Client: How does an antibody grip a helical surface where lysines and aspartates sit among greasy side chains? My target is a Mur ligase N-terminal catalytic domain-containing protein from Flavobacteriales.

Target sequence: MEDIKKLYDLFLKSSGVSTDTRNITPNSIYFALKGDSFDGNNFANEALEKGASFTVIDKPEVKTSEKMILVHDVLTTLQQLAKISSRTATDTYHCHYRQ

Starting antibody Fv: VH: QVQLQESGPGLVKPSETLSLTCTVSGGSIGRRGVLWGWIRQPPGKGLEWIGSIYASGIPFYNPSLKSRVTISVDTSKNQFSLKMNSMTAADTAVYYCARDSDNSTVDSFDDIYDHFEYWGQGTLVTVSS VL: QSALTQPPSVSGAPGQRVAISCTGSSANIGSSDYVHWYQQLPRTAPKLLIYGNNKRPSGVPDRFSGSQSGTSASLVITGLQPEDEADYFCQSEDGSTSDEVFGTGTKVTVL

Predicted structure:
């Protein structure tokens, strides 16, 4: 399991979270969420090309860069990060993005 | 250059609460991603990490001390503080405040690690009846 | 986990090489975590000497070097000088809990 404190440290140094490759914020951390009709893991490299500083993925075969952080489950990881971050001005905003 | 200075009482009675403050100068405590720590050293012994805090107010504690430690930050005073309850003679030590490296450039997730680059001079806290 | 294990003392003559070991476990040093080293001169605060296993901050001479292998790390001082007489502490992070863990400390004596 990835160290959530290290991810929080990285988040504090980033511009925030991105979950949609059509709207990547420069220096953001892209979270490769999955839905019924798409798998965000397939877009991790595109997210980096569009300016994400790191990507969080849960599909090992997608990892081709040290900028890709492999976790057990991307949604759970994002929820853990959002829980820590909810004590700041960024409240639950990222936690409910997919819901 | 960032400088840190510990302040607080040098003598605490057993069972009472230690309260220390670290005043930061030459830099802002409010910087995102910078970790501020408390470390102690019993006389003639090694270093023990007590806990750390980000300016966001999110702390991380040594599990062996967590039940009696609170670390807080006051960005308006450029300070962070330590409270430690239920002091005993075993808590007699020099207490240091410290800051991690300000290296915000990270090429790999595995290269994120905490090391304390800036230290205060330390303050001796004696626990005695 | 409490502390990383270091020898209590090492000694050497001026100009000689000394090495200080830092032994942990698979939970810290052995889990791809990095080791940092601090020098503490008598009655002073610790000073960062090596970080990220083998990197030197500005101002630290290249006669100080660090390495890590398995569950252990090592600090090497070559060309030992009288001012190197100090206590040396390693530090690592526990990979499962993110706890900061310091070593027991090693006193270097210059003969």

Consultant: It has to cover the nonpolar atoms while leaving charges a partner or access to water. Every structure and binding effect here is computed, not measured. H: and L: mark the antibody's heavy and light chains, target residues have no prefix, and numbering is sequential along each chain. Each mutant is compared with the reference, the best design so far.

Client: What about H:p.Val106His + H:p.Asp110Gly? In CDR-H3, the valine grazes Phe54 and Lys67, and the aspartate grazes Lys6.

Consultant: Predicted binding is much weaker, with no reliable bound structure. Such faint contacts don't explain that, though glycine may loosen the loop.

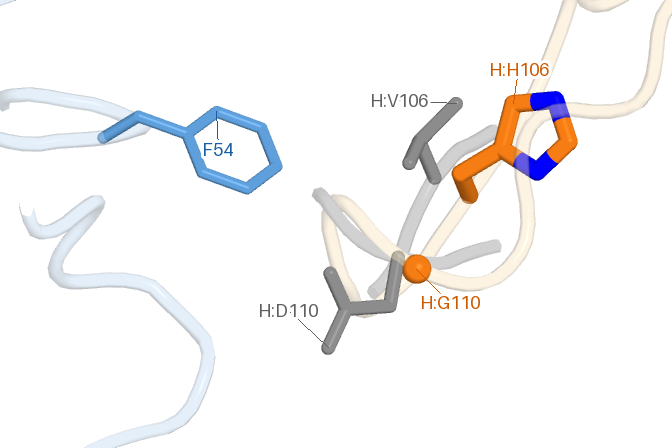
H:p.Val106His + H:p.Asp110Gly near Phe54, with old side chains gray, new ones orange and target residues blue. Throughout, dashed lines are the polar contacts of just the one model drawn; the text counts only contacts that most of the models share.

Client: And H:p.Ser56His + H:p.Phe60Tyr + L:p.Asp33Ser? In CDR-H2, H:Ser56 hydrogen-bonds to Tyr8 and H:Phe60 rests against Lys5, while L:Asp33 forms a salt bridge with Lys6.

Consultant: This is predicted to impair binding. Histidine keeps the hydrogen bond and lies against Tyr8 and Leu12, and tyrosine still meets Lys5. However, the Lys6 bridge and the bond from L:Ser98 to Asp3 disappear, which probably outweighs the added packing.

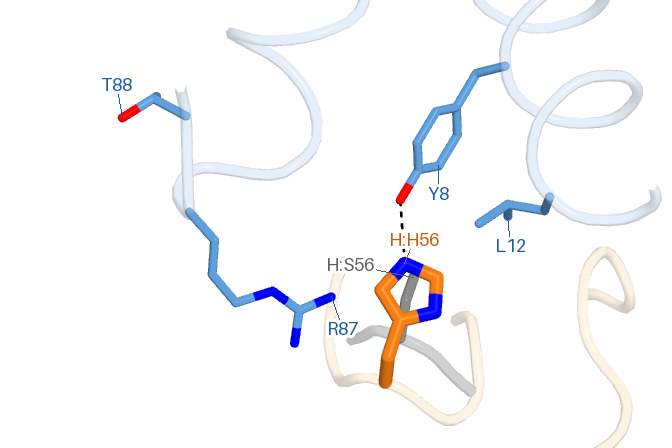
H:p.Ser56His beside Tyr8 and Leu12.

Client: How does H:p.Ser56Arg + H:p.Phe109Trp fare? The serine bonds to Tyr8, and the CDR-H3 phenylalanine nestles against Lys6, Leu7 and Ile69.

Consultant: Predicted binding is far weaker, and no convincing complex emerges. Both side chains grow, so either may crowd its site.

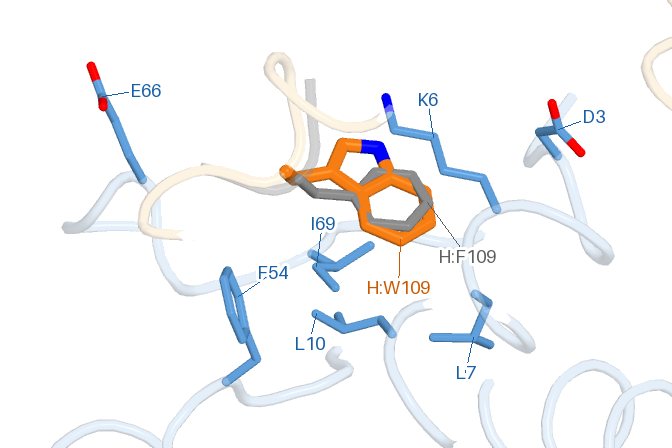
H:p.Phe109Trp among Lys6, Leu7 and Ile69.

Client: What of H:p.Phe109Ile + L:p.Glu93Tyr? That phenylalanine occupies the Leu7 and Ile69 patch, and the CDR-L3 glutamate lies near the similarly charged Asp3.

Consultant: Predicted binding is stronger, so this becomes the reference. Isoleucine keeps the ring's contacts and adds Leu10. Tyrosine hydrogen-bonds to Asp3 and lies along Asp3, Lys5 and Lys6. A better nonpolar fit and relief of repulsion are both plausible, but their contributions can't be separated.

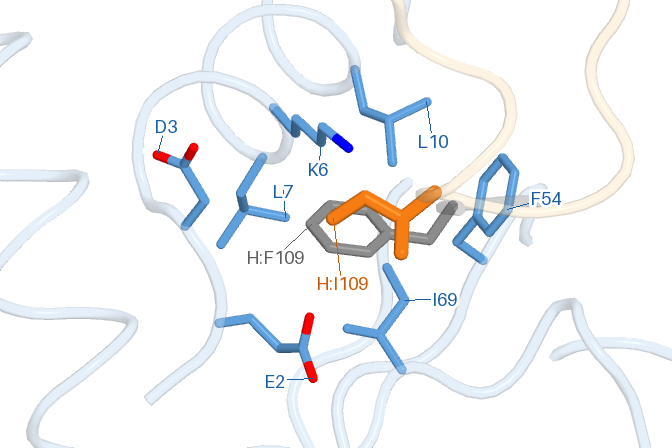
H:p.Phe109Ile among Lys6, Leu7, Leu10 and Ile69.

Client: Consider H:p.Asp107Glu + H:p.Ser108Pro + H:p.Asp114Glu. H:Asp107 skims Phe54, Glu66 and Lys67, H:Ser108 touches Glu66, and H:Asp114 pairs with Lys5 close to Asp9.

Consultant: The combination is predicted to impair binding severely, leaving the antibody's placement uncertain. The charges are unchanged, so proline's rigid backbone or a misaligned Lys5 bridge may be responsible.

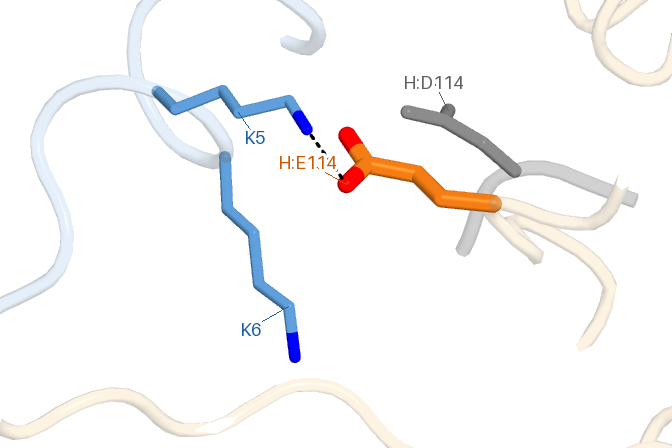
H:p.Asp114Glu near Lys5 and Lys6.

Client: And H:p.Ser56Asn + H:p.Ile112Phe? The serine bonds to Tyr8, and the isoleucine sits against Lys6, Asp9 and Leu10.

Consultant: Predicted binding is much weaker, with no trustworthy contacts to inspect. A ring may be too bulky against the helix, or asparagine may spoil the Tyr8 bond.

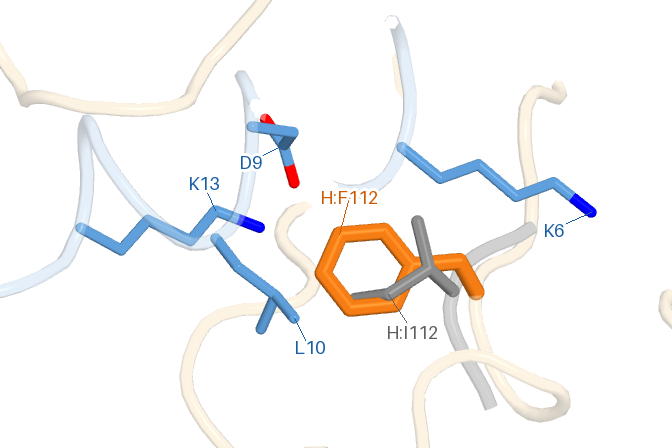
H:p.Ile112Phe beside Lys6, Asp9 and Leu10.

Client: What happens with H:p.Tyr54Val + H:p.Phe60Glu? The tyrosine hydrogen-bonds to Lys5 and Asp9 and covers Tyr8, Asp9 and Leu12. The phenylalanine touches Lys5 and Tyr8.

Consultant: Removing both rings is predicted to impair binding greatly, and no clear arrangement remains. Valine cannot make those hydrogen bonds, and glutamate is probably a poor cover for Tyr8.

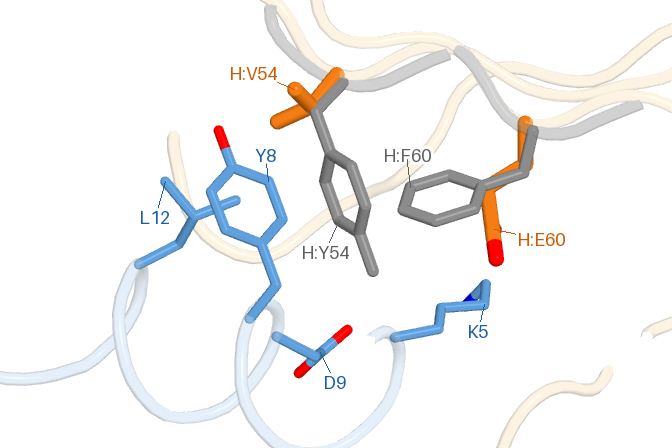
H:p.Tyr54Val + H:p.Phe60Glu overlaid on the reference, near Lys5, Tyr8, Asp9 and Leu12.

Client: How about H:p.Ile109Pro + H:p.Asp110Leu + L:p.Gly95Asp? The isoleucine contacts Lys6, Leu7, Leu10 and Ile69, while the aspartate brushes Lys6 and the glycine brushes Asp3.

Consultant: Predicted binding is far weaker, without a dependable structure. Proline may distort the loop at the nonpolar patch, and the new aspartate may repel Asp3.

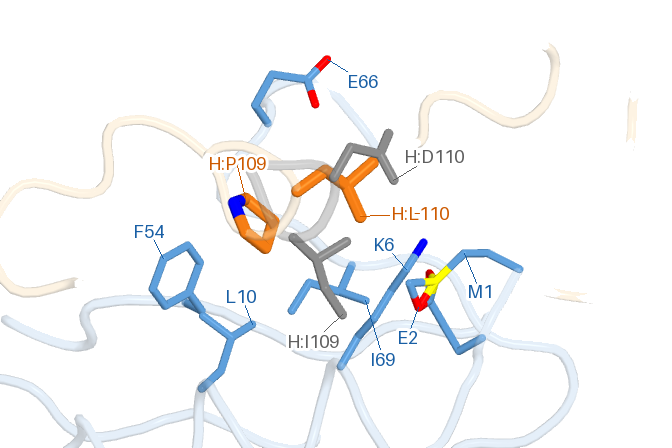
H:p.Ile109Pro + H:p.Asp110Leu near Lys6, Leu10 and Ile69.

Client: And H:p.Leu35Glu + H:p.Asp107Tyr? The CDR-H1 leucine just reaches Lys5, and the aspartate skims Phe54, Glu66 and Lys67.

Consultant: Here predicted binding is weaker. Glutamate bridges to Lys5 but sits near Asp9, and H:Tyr54 loses its Lys5 hydrogen bond. The new tyrosine only grazes Phe54 and Lys67. Despite contacts gained elsewhere, an acid beside Asp9 may cost more than it earns.

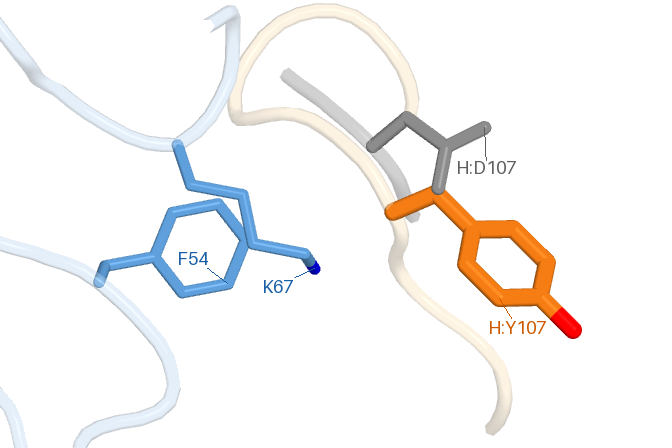
H:p.Asp107Tyr beside Phe54 and Lys67.

Client: What about H:p.Asp114Asn + L:p.Tyr93Phe? The aspartate pairs with Lys5 near Asp9, and the tyrosine bonds to Asp3 while touching Lys5 and Lys6.

Consultant: These are predicted to impair binding sharply, and the complex is poorly defined. Shapes change little, which suggests that the charge, the hydroxyl or both matter.

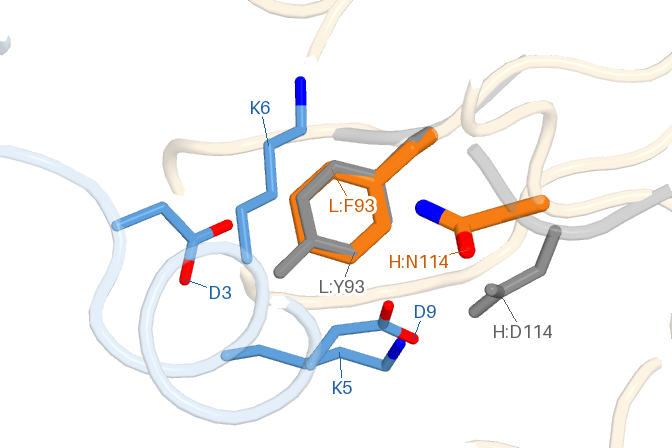
H:p.Asp114Asn + L:p.Tyr93Phe overlaid on the reference, near Asp3, Lys5, Lys6 and Asp9.

Client: And H:p.Phe60Gln + H:p.Asn103Gly? The ring rests on Lys5 and Tyr8, and the asparagine brushes Lys13.

Consultant: Predicted binding is much weaker, with no credible placement. Lost aromatic packing or a floppier CDR-H3 could account for it.

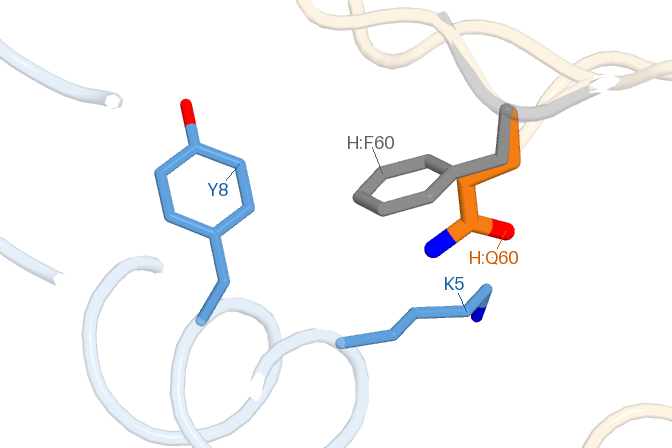
H:p.Phe60Gln overlaid on the reference, beside Lys5 and Tyr8.

Client: Take H:p.Gly33Ala's position with a different residue: H:p.Gly33Tyr + H:p.Ile112Tyr. The glycine lightly touches Asp9, Leu12 and Lys13, and the isoleucine meets Lys6, Asp9 and Leu10.

Consultant: The two tyrosines are predicted to impair binding heavily. Their contacts are uncertain, but one or both may lack room against the helix.

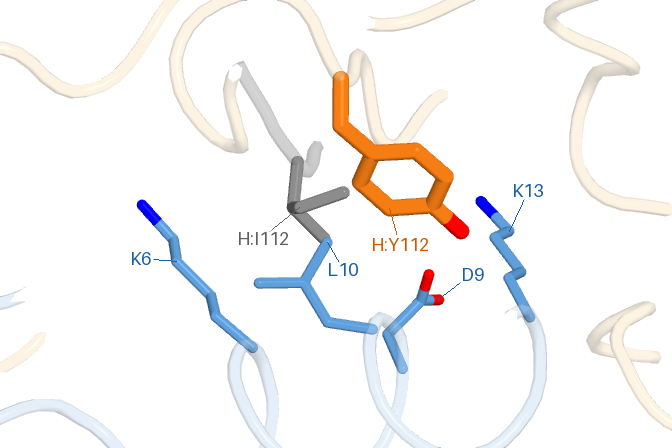
H:p.Ile112Tyr overlaid on the reference, near Lys6, Asp9, Leu10 and Lys13.

Client: How does H:p.Ser56Asn + H:p.Ile109Trp + H:p.Ile112Val do? The serine bonds to Tyr8, H:Ile109 covers the Leu7 and Ile69 patch, and H:Ile112 meets Lys6, Asp9 and Leu10.

Consultant: Predicted binding is far weaker, with no settled geometry. Tryptophan and asparagine each recur from earlier losing mutants, making them suspects, though neither is isolated.

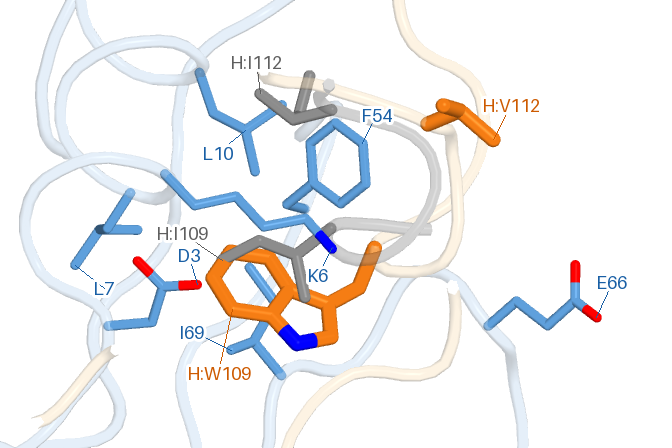
H:p.Ile109Trp + H:p.Ile112Val near Lys6, Leu7, Leu10 and Ile69.

Client: And H:p.Ile58Val + H:p.Asp107Glu? The isoleucine touches Tyr8 and Ile84, and the aspartate skims Phe54, Glu66 and Lys67.

Consultant: This pair is predicted to improve binding and joins the reference. Valine keeps both contacts, while glutamate forms a salt bridge with Lys67, probably thanks to its extra methylene. The earlier loss involving this glutamate therefore more likely comes from the accompanying mutations.

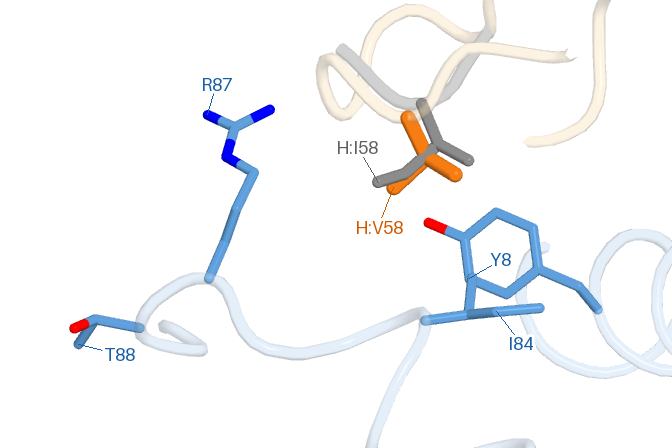
H:p.Ile58Val beside Tyr8 and Ile84.

Client: What of H:p.Ile112Phe + L:p.Tyr93Phe + L:p.Ser98Asn? The isoleucine lies against Lys6, Asp9 and Leu10, and the tyrosine bonds to Asp3, which the serine now only brushes.

Consultant: Predicted binding is much weaker, with no reliable complex. Both phenylalanines appear in earlier losses, consistent with crowding at the helix or a missing Asp3 bond.

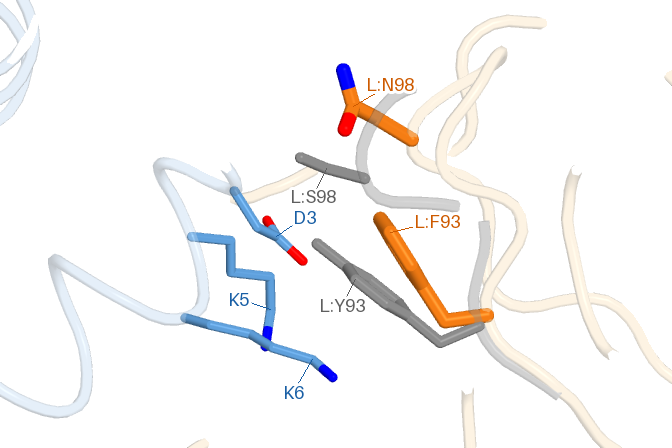
L:p.Tyr93Phe + L:p.Ser98Asn overlaid on the reference, near Asp3, Lys5 and Lys6.

Client: And H:p.Gly33Ala + H:p.Ala55Gly + H:p.Ile112Val? H:Gly33 grazes Asp9, Leu12 and Lys13, H:Ala55 has no lasting target contact, and H:Ile112 meets Lys6, Asp9 and Leu10.

Consultant: Predicted binding is stronger, making this the reference. H:Ala33 settles against Leu12 and Lys13, valine keeps isoleucine's contacts, and H:Gly55 stays clear of the target. The added methyl may fill a small gap, offsetting lost hydrogen bonds from H:Arg32 to the Leu12 backbone and from H:Ser108 to Glu66, but no single mutation can take the credit.

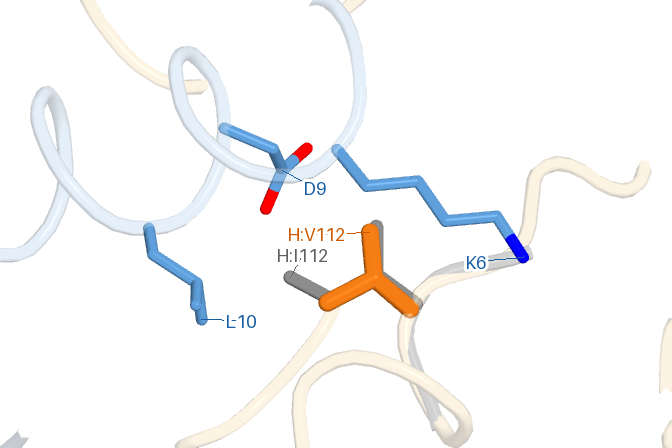
H:p.Ile112Val beside Lys6, Asp9 and Leu10.

Client: Which design is best overall?

Consultant: That one, with predicted binding far stronger than at the start. It carries H:p.Gly33Ala + H:p.Ala55Gly + H:p.Ile58Val + H:p.Asp107Glu + H:p.Phe109Ile + H:p.Ile112Val + L:p.Glu93Tyr.

Final sequence: VH: QVQLQESGPGLVKPSETLSLTCTVSGGSIGRRAVLWGWIRQPPGKGLEWIGSIYGSGVPFYNPSLKSRVTISVDTSKNQFSLKMNSMTAADTAVYYCARDSDNSTVESIDDVYDHFEYWGQGTLVTVSS VL: QSALTQPPSVSGAPGQRVAISCTGSSANIGSSDYVHWYQQLPRTAPKLLIYGNNKRPSGVPDRFSGSQSGTSASLVITGLQPEDEADYFCQSYDGSTSDEVFGTGTKVTVL

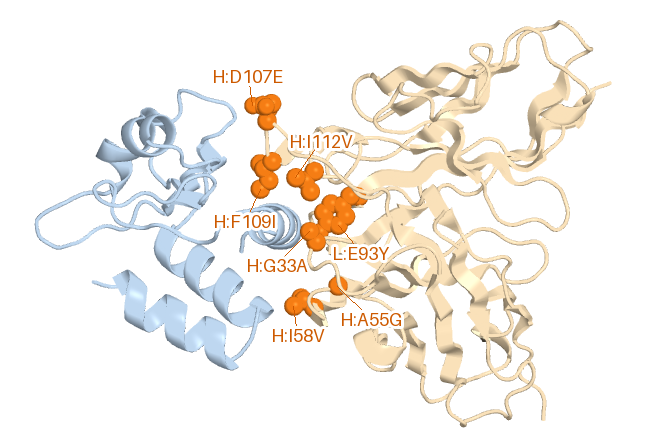
The final complex, with the target pale blue, the antibody pale orange and changed side chains as orange spheres.

Client: So what does this target want?

Consultant: The mutations come in groups, so individual preferences are inferences. The predictions favor compact aliphatic side chains along the helix: H:Ile109 at Leu7, Leu10 and Ile69, H:Val112 beside it, and H:Ala33 at Leu12 and Lys13. Around Tyr8, they favor keeping the rings of H:Tyr54 and H:Phe60 and the small hydrogen-bonding H:Ser56.

They also favor matched polar partners: H:Asp114 for Lys5, L:Asp33 for Lys6, H:Glu107 for Lys67, and the L:Tyr93 hydroxyl for Asp3. They disfavor tryptophan at H:109, aromatics at H:112, proline at H:108 or H:109, and additional acids near Asp3 or Asp9.